Side-chain recognition between a minibinder and a DUF1667 domain-containing protein

The target, a DUF1667 domain-containing protein, has the sequence: MSENENRTFICIQCPVGCTVLVERAGDAVRLSGNQCKRGEEYVMQELANPTRVLTTTIWIRHGTHPLLPVRSREEIRKELMKACVRELSRVHVEAPVKCGEVVHKNVGGTGIDVVATRSIERRNHEKIHPGD

The starting binder, a helical protein of 87 residues, has the sequence: SRRELVERFKSLAEEFAELAQGGSSMRELERVLREMSRIADALAEDDRKGRKLKLQFDANRQIFRENGDVDTFEAELEPIVRSLERD

Modelled complex:
């Protein structure tokens, strides 16, 4: 669950009672490869195309902090992570931003939006002194 | 020198990627991250670009510690290194 693919892959290769999804996750899966060949194949295909929530940071202007933590609203295929991260590295947003706010749409062409996981307030711009 | 620090950071980022792809233990990955952190600290003393790198690296490393997502963290190093080379 918290851990990623390599545990899952190992679980696939240990088809003893815990099947492909022996997936420890405790609840997730216990599929032993021996119990159901086709179910095993489906799980193996899904594991061969692993997905996960993208969690990263993006630059935010005029905030009380310069980096905004964000996450994808849904899981994204692992193979798309690099492209999504590269795209997000070019994104700059403007404070304020509220937790849950969509800050980037359709990341990497996936149809999946990216949301802020923390609120960041705007620095007080009135203190950029008109008379200074 | 700043150039030496940047080249060292890049080299460590490449080492991290190789170890991660090779399935190295978290202990080995953390060793490399500690060295990268030292370089990031030194770069932050040099200039604003270094301070931005340190902020980004530290934030991403914290996320990595929380979720263990090696692939995302490895991908995050790429734009950081590229940013160092631009300026």
């Amino acid at each position: 669950m918290s851990e990623n693919e390599n545990r899952t892959f190992i679980c696939i290769q240990c088809p003893v009672g815990c099947t492909v999804l022996v997936e420890r996750a405790g609840d997730a899966v216990r599929l032993s490869g021996n119990q159901c060949k086709r179910g095993e194949e489906y799980v193996m295909q899904e594991l061969a195309n692993p997905t996960r929530v993208l969690t990263t940071t993006i630059w935010i202007r005029h905030g009380t902090h310069p980096l905004l933590p964000v996450r994808s609203r849904e899981e994204i295929r692992k193979e798309l992570m690099k492209a999504c991260v590269r795209e997000l590295s070019r994104v700059h947003v403007e404070a304020p931003v509220k937790c849950g706010e969509v800050v980037h749409k359709n990341v990497g062409g996936t149809g999946i939006d990216v949301v802020a996981t923390r609120s960041i307030e705007r620095r007080n711009h009135e203190k950029i002194h008109p008379g200074d | 020198s700043r150039r030496e620090l940047v080249e060292r950071f890049k080299s460590l980022a490449e080492e991290f990627a190789e170890l991660a792809q090779g399935g190295s233990s978290m202990r080995e990955l953390e060793r490399v991250l500690r060295e990268m952190s030292r370089i990031a600290d030194a770069l932050a003393e040099d200039d604003r670009k270094g301070r931005k790198l340190k902020l980004q690296f530290d934030a991403n490393r914290q996320i990595f510690r929380e979720n263990g997502d090696v692939d995302t963290f490895e991908a995050e190093l790429e734009p950081i290194v590229r940013s160092l080379e631009r300026d």

The site on the target comprises a strand running from Thr55 to Trp59, nearby Leu67, and a helix presenting Lys78, Met81, Lys82, Val85, Arg86 and Ser89. Loops bearing Arg52, Pro66 and Pro130 border it. The binder's third helix lies against the strand, and its fourth against the target helix. All structures and binding outcomes described here come from computation, not from measurement. Each mutant is compared with the template, meaning the best design up to that point. Substitutions are always in the binder.

1. The Gln56 to Lys mutant is likely to bind the target more avidly than the starting design. In the third helix, Gln56 only rests against target Trp59. Lysine keeps that contact, reaches Leu67, and hydrogen-bonds to target Thr57, including its backbone. Its long stem and terminal amine plausibly suit a spot where an aromatic surface adjoins a polar strand edge. Elsewhere, binder Arg48 and Arg51 engage target Pro130, while binder Glu78 loses target Lys82. This mutant becomes the template.

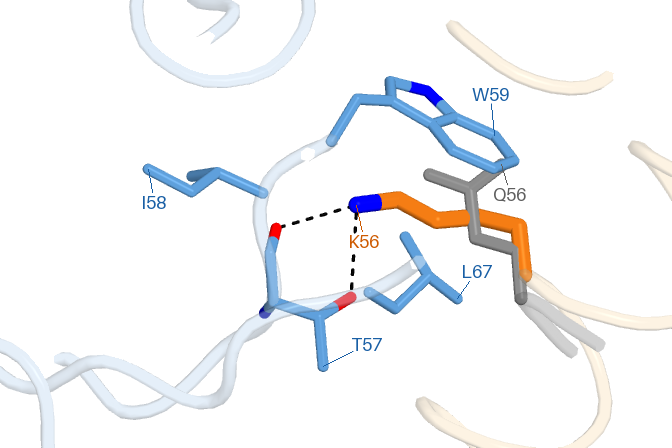
Gln56 to Lys beside target Thr57, Ile58, Trp59 and Leu67, with the old side chain gray, the new one orange and target residues blue. Only one of the repeated predictions is pictured each time, with dashes for its possible hydrogen bonds; the discussion ignores those that don't recur across predictions.

2. If Glu30 is changed to Met, binding is predicted to be essentially untouched. Neither side chain at this second-helix position makes lasting contact with the target, so the lost charge probably matters little. The template stands.

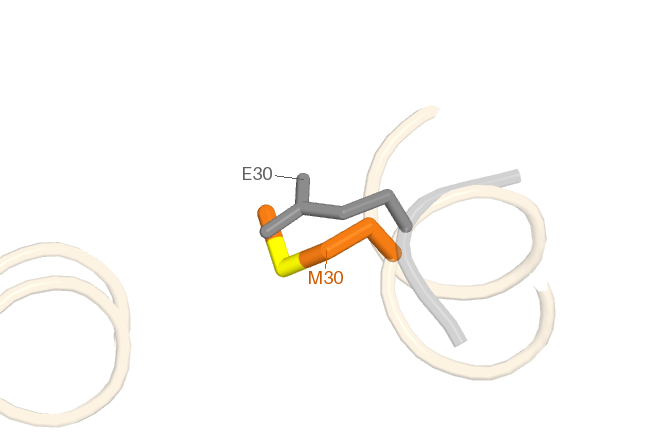
Glu30 to Met, with no target residue near enough to show.

3. Predicted affinity following Ala42 to Leu, Arg48 to Glu and Leu55 to Ala turns out lower. Position 42 is away from the target in both forms. In the third helix, Arg48 lies against target Pro130 and hydrogen-bonds to its backbone, whereas glutamate, which cannot donate such a bond, disengages. Leu55 covers target Pro66 and Pro130, while alanine merely grazes Leu67. A weaker hold on the prolines is a reasonable explanation, though no one substitution can be blamed. None is retained.

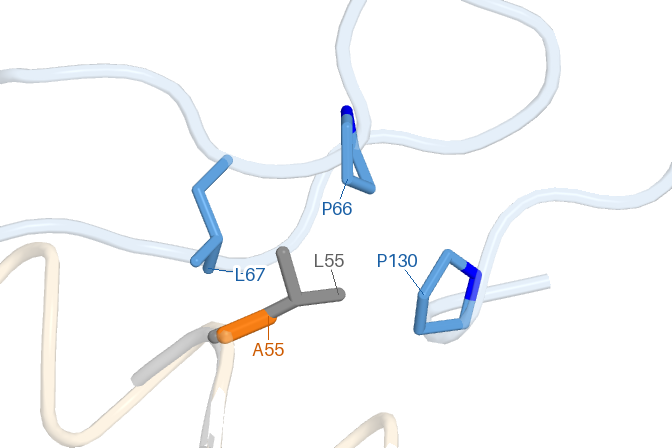
Leu55 to Ala, with target Pro66, Leu67 and Pro130.

4. Pro79 to Asn is modelled as an affinity-enhancing change. Both residues, in the fourth helix, touch target Ser89, but asparagine adds a hydrogen bond to the backbone of Val85, which proline has no donor to make. Removing a proline may also relax the helix. Binder Asn60 gains a hydrogen bond to target Thr56, and binder Glu78 moves its salt bridge from target Arg86 to Lys82. Asn79 joins Lys56 in the template.

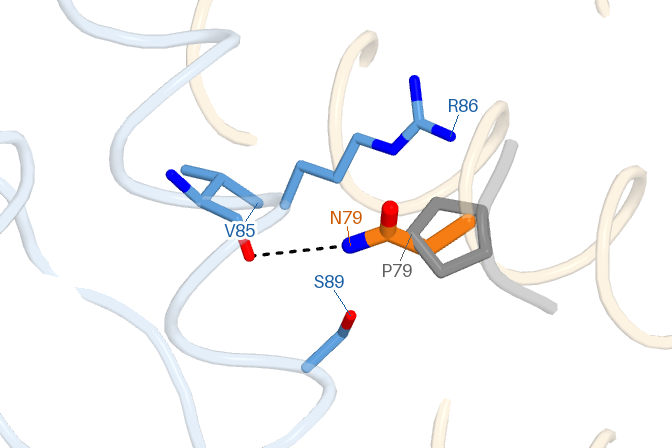
Pro79 to Asn, with target Val85, Arg86 and Ser89.

5. The mutant combining Arg48 to Ala, Asn60 to Asp and Ala75 to Lys is likely to bind far less avidly than the template. Alanine gives up the hold of Arg48 on target Pro130. Asn60 hydrogen-bonds to target Thr56 and Thr57, but aspartate scarcely reaches them. In the fourth helix, Lys75 keeps alanine's contacts with target Lys82 and Val85 but sets a positive charge against Arg86. Binder Glu78 loses its salt bridge and Asn79 its backbone bond, although Glu74 now pairs with target Lys82. Lost bonds and repulsion may both contribute, and the template stays.

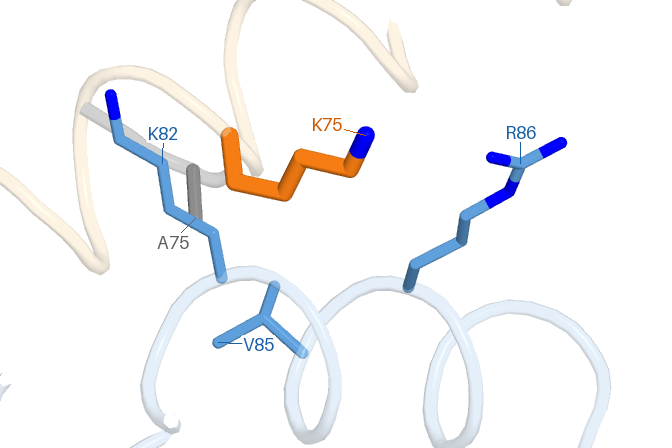
Ala75 to Lys, with target Lys82, Val85 and Arg86.

6. With Asp87 changed to Gln, binding would probably be much the same. This is the binder's last residue, and neither acid nor amide settles against the target. The substitution is not kept.

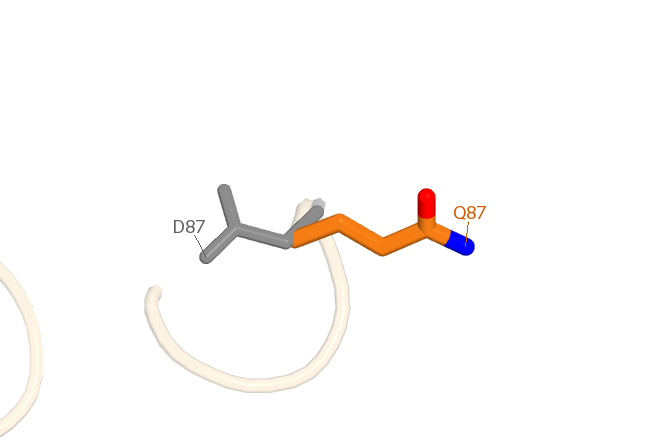
Asp87 to Gln, with no target residue within drawing range.

7. Computed affinity following Ile63 to Thr is lower. From the third helix, isoleucine spans target Thr55 and Thr56. The smaller, more polar threonine touches only Thr55, and binder Asn60 loses its hydrogen bond to target Thr57. Nonpolar bulk here appears to help seat the helix on the strand, and Ile63 remains.

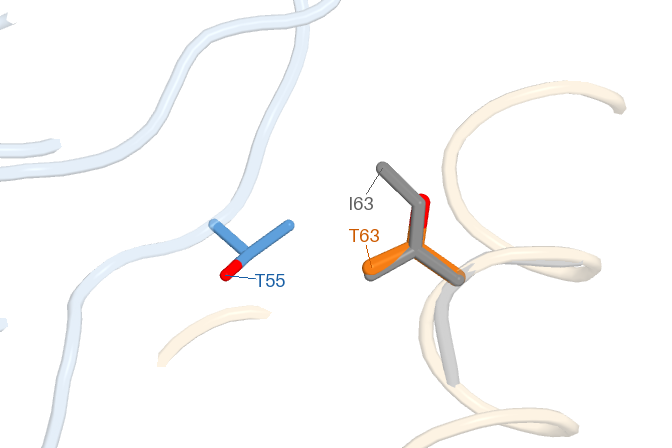
Ile63 to Thr beside target Thr55, with the old binder superimposed on the new pose.

8. Together, Lys52 to Arg, Asn60 to Val and Ala75 to Gly make a predicted affinity-enhancing change. Arginine lies against target Trp59 and Pro130, as lysine does. Valine forfeits the hydrogen bonds to target Thr56 and Thr57, and glycine largely withdraws from Lys82 and Val85. Elsewhere, binder Glu74 forms a salt bridge with target Lys82 and binder Asp69 settles against target Arg52, while Asp71 loses its bridge to that arginine and Lys56 leaves Leu67. These contacts do not readily explain the gain. A flat guanidinium group may suit the tryptophan, or glycine may let the helices sit closer, but neither effect is isolated. All three substitutions enter the template.

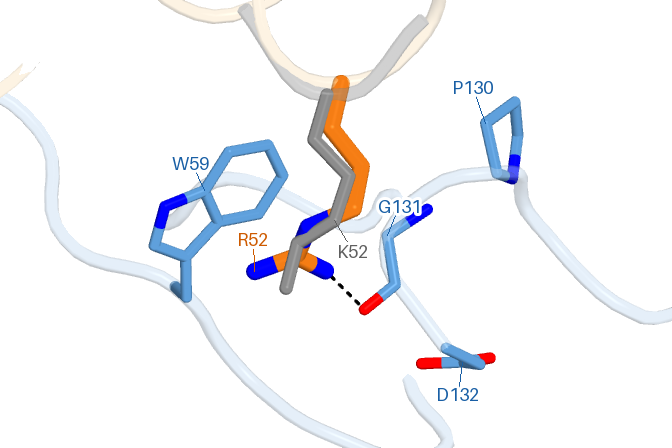
Lys52 to Arg, with target Trp59, Pro130, Gly131 and Asp132.

9. The mutant carrying Arg52 to Leu, Glu76 to Thr and Glu78 to Lys is expected to bind far less avidly than the template. Leucine keeps target Trp59 but exchanges Pro130 for Pro66. In the fourth helix, Glu76 hydrogen-bonds to target Thr56 and leans on Val85, while the shorter threonine hardly reaches either. Lys78 turns a salt bridge with target Lys82 into a meeting of like charges. Each change could be costly, and their shares are unknown. The template is retained.

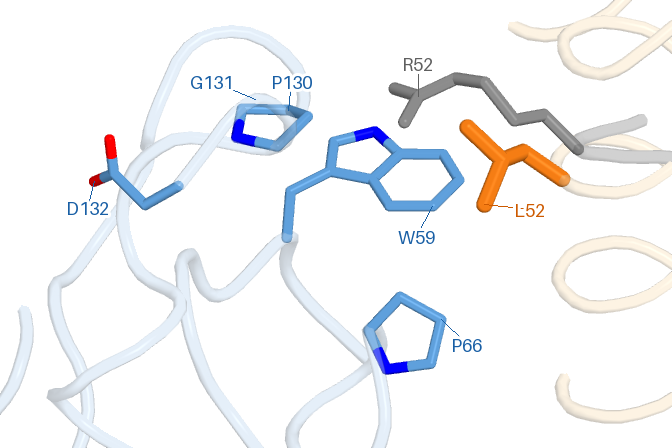
Arg52 to Leu, with target Trp59, Pro66, Pro130, Gly131 and Asp132.

10. If Asp71 is changed to Gln, binding is probably unaffected. Early in the fourth helix, aspartate touches target Lys78 and Met81. Glutamine keeps Met81 and trades the lysine contact for a hydrogen bond to target Arg52. The exchange seems even, and Asp71 stays.

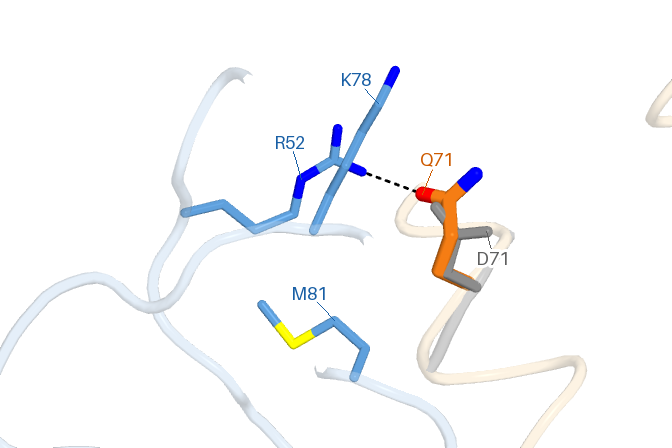
Asp71 to Gln, with target Arg52, Lys78 and Met81.

11. Predicted affinity following Arg52 to Tyr, Glu74 to Asn and Glu76 to Leu turns out far lower. In the template, these positions engage target Trp59 and Pro130, Lys82, and Thr56 and Val85, respectively. The mutant cannot be placed reliably on the target, so its new contacts are unknown. Chemically, asparagine cannot keep the salt bridge of Glu74, nor leucine the hydrogen bond of Glu76. As in mutant 9, positions 52 and 76 change together, which suggests, without establishing, that at least one is sensitive. Nothing is carried forward.

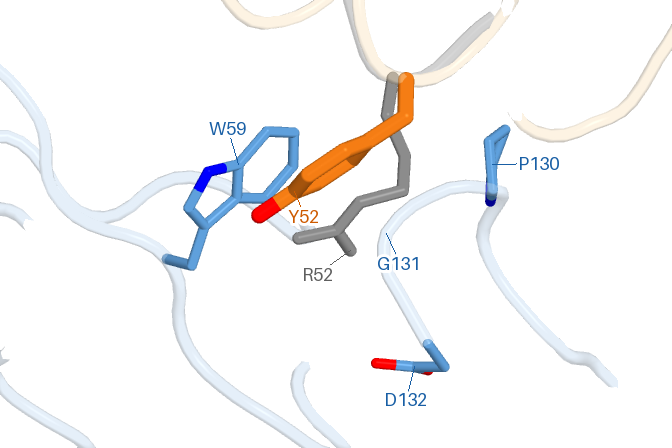
Arg52 to Tyr near target Trp59, Pro130, Gly131 and Asp132, with the mutant superimposed on the template's pose.

12. Thr72 to Tyr is computed to be an affinity-reducing change. From the fourth helix, threonine only brushes target Leu54, Thr55, Thr56, Met81 and Val85. Tyrosine presses against Thr56 and Val85 and hydrogen-bonds to Thr56, but binder Ile63 loses target Thr55 and binder Asp71 loses Met81. The ring probably takes more room than this recess offers, displacing its neighbors. Thr72 is kept.

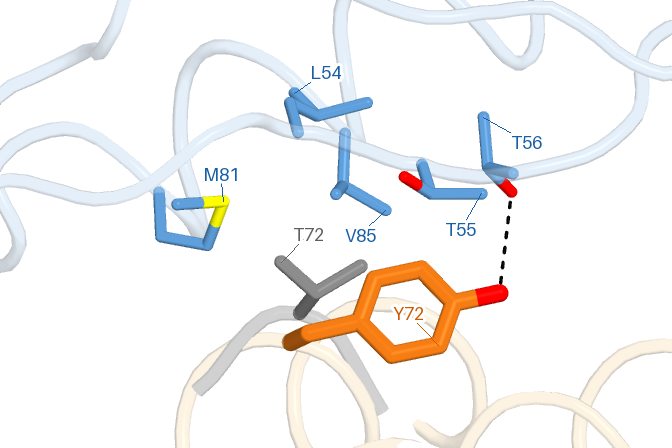
Thr72 to Tyr, among target Leu54, Thr55, Thr56, Met81 and Val85.

13. The Thr72 to Val mutant is likely to bind about as well as the template. Valine, similar in shape to threonine, makes firmer contact with target Met81 and Val85, while binder Asp69 loses its salt bridge to target Arg52. Set beside the tyrosine result, this suggests that size matters more than polarity here. The template is unchanged.

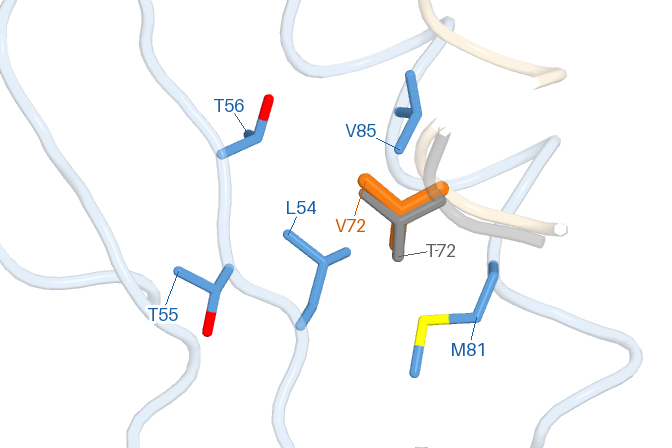
Thr72 to Val among target Leu54, Thr55, Thr56, Met81 and Val85, with the old binder overlaid on the new pose.

14. If Gly75 is changed to Glu, binding would probably be compromised. Glycine only skims the target helix, whereas glutamate lies against Lys82, Val85 and Arg86, yet forms no salt bridge. Some contacts are gained elsewhere, but binder Asp69, Asp71 and Glu74 loosen their fit against target Arg52, Met81 and Lys82, respectively. Since the oppositely charged Lys75 also occurs in a mutant predicted to be weaker, bulk is the likelier problem. Gly75 remains.

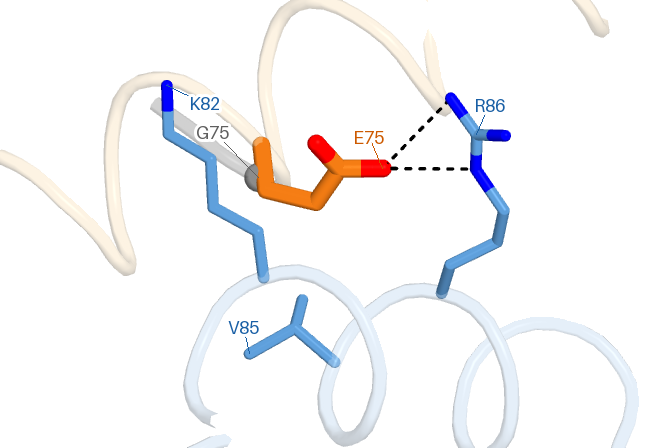
Gly75 to Glu, with target Lys82, Val85 and Arg86.

15. Modelled affinity following Arg82 to Leu is essentially unchanged. Binder Arg82, late in the fourth helix, rests against target Arg86 despite their like charges. Leucine keeps the contact without the repulsion, which may be weak to begin with if water screens it. The template stands.

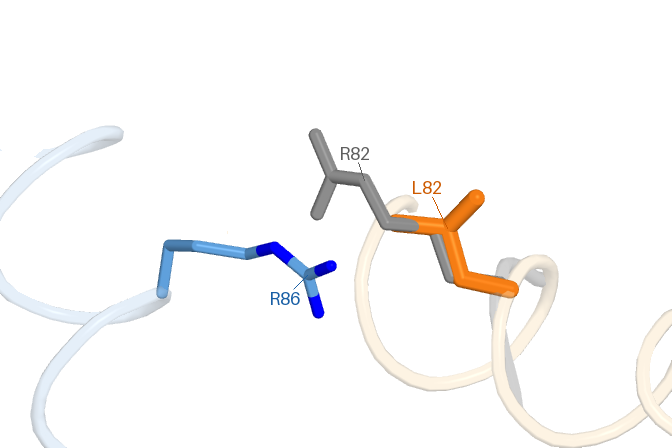
Arg82 to Leu beside target Arg86, with the old binder superimposed on the new pose.

16. The combination of Asp47 to Ser, Gln62 to Glu and Thr72 to Val is predicted to be affinity-neutral. Loop position 47 and third-helix position 62 stay clear of the target before and after. Val72 again meets target Met81 and Val85, while binder Lys56 regains Leu67 and Asp69 loosens against target Arg52. The result agrees with that for valine alone, and none of the three is adopted.

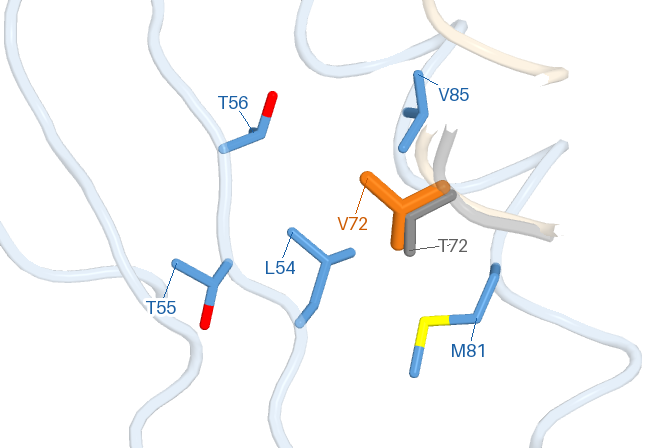
Thr72 to Val, with target Leu54, Thr55, Thr56, Met81 and Val85.

17. The Glu74 to Tyr mutant is expected to bind about as avidly as the template. Glutamate both lies against target Lys82 and forms a salt bridge with it, whereas tyrosine keeps only the surface contact. The ring may compensate by covering the lysine's stem, or the bridge may be worth little. Glu74 stays.

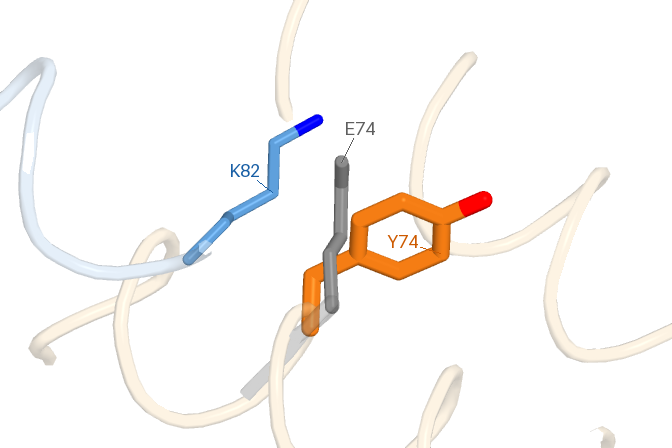
Glu74 to Tyr, beside target Lys82.

The best design overall is mutant 8, which carries Lys52 to Arg, Gln56 to Lys, Asn60 to Val, Ala75 to Gly and Pro79 to Asn. Its interface is modelled with confidence, and it is predicted to bind far better than the starting design.

Its sequence is: SRRELVERFKSLAEEFAELAQGGSSMRELERVLREMSRIADALAEDDRKGRRLKLKFDAVRQIFRENGDVDTFEGELENIVRSLERD

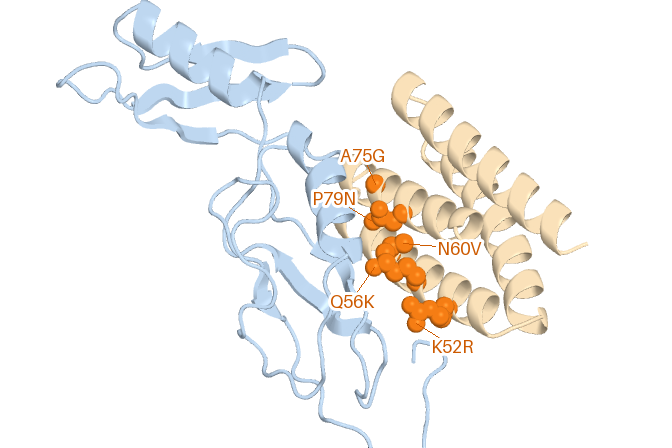
The whole final complex, with the target pale blue, the binder pale orange and side chains that differ from the start as orange spheres.

Along the target's strand, the predictions favor lysine at binder position 56, to lie on Trp59 and hydrogen-bond to Thr57, and a nonpolar residue such as isoleucine at 63, over Thr55 and Thr56. Along the target's helix, they favor asparagine at 79, bonding to the backbone of Val85. These preferences rest on single substitutions. Combined substitutions give less direct support to binder Arg48, Arg52 and Leu55 around target Pro130 and Trp59, to Glu76 at target Thr56, and to Glu78 opposite target Lys82.

The predictions also favor small side chains where the proteins come close: threonine or valine at binder position 72, and glycine at 75. Bulk there is best avoided even when it adds contacts, as, more tentatively, are new positive charges facing target Lys82 and Arg86. Binder position 60 need not hydrogen-bond to the strand, and positions 30, 47, 62, 71, 74, 82 and 87 accept the substitutions tried with little predicted effect.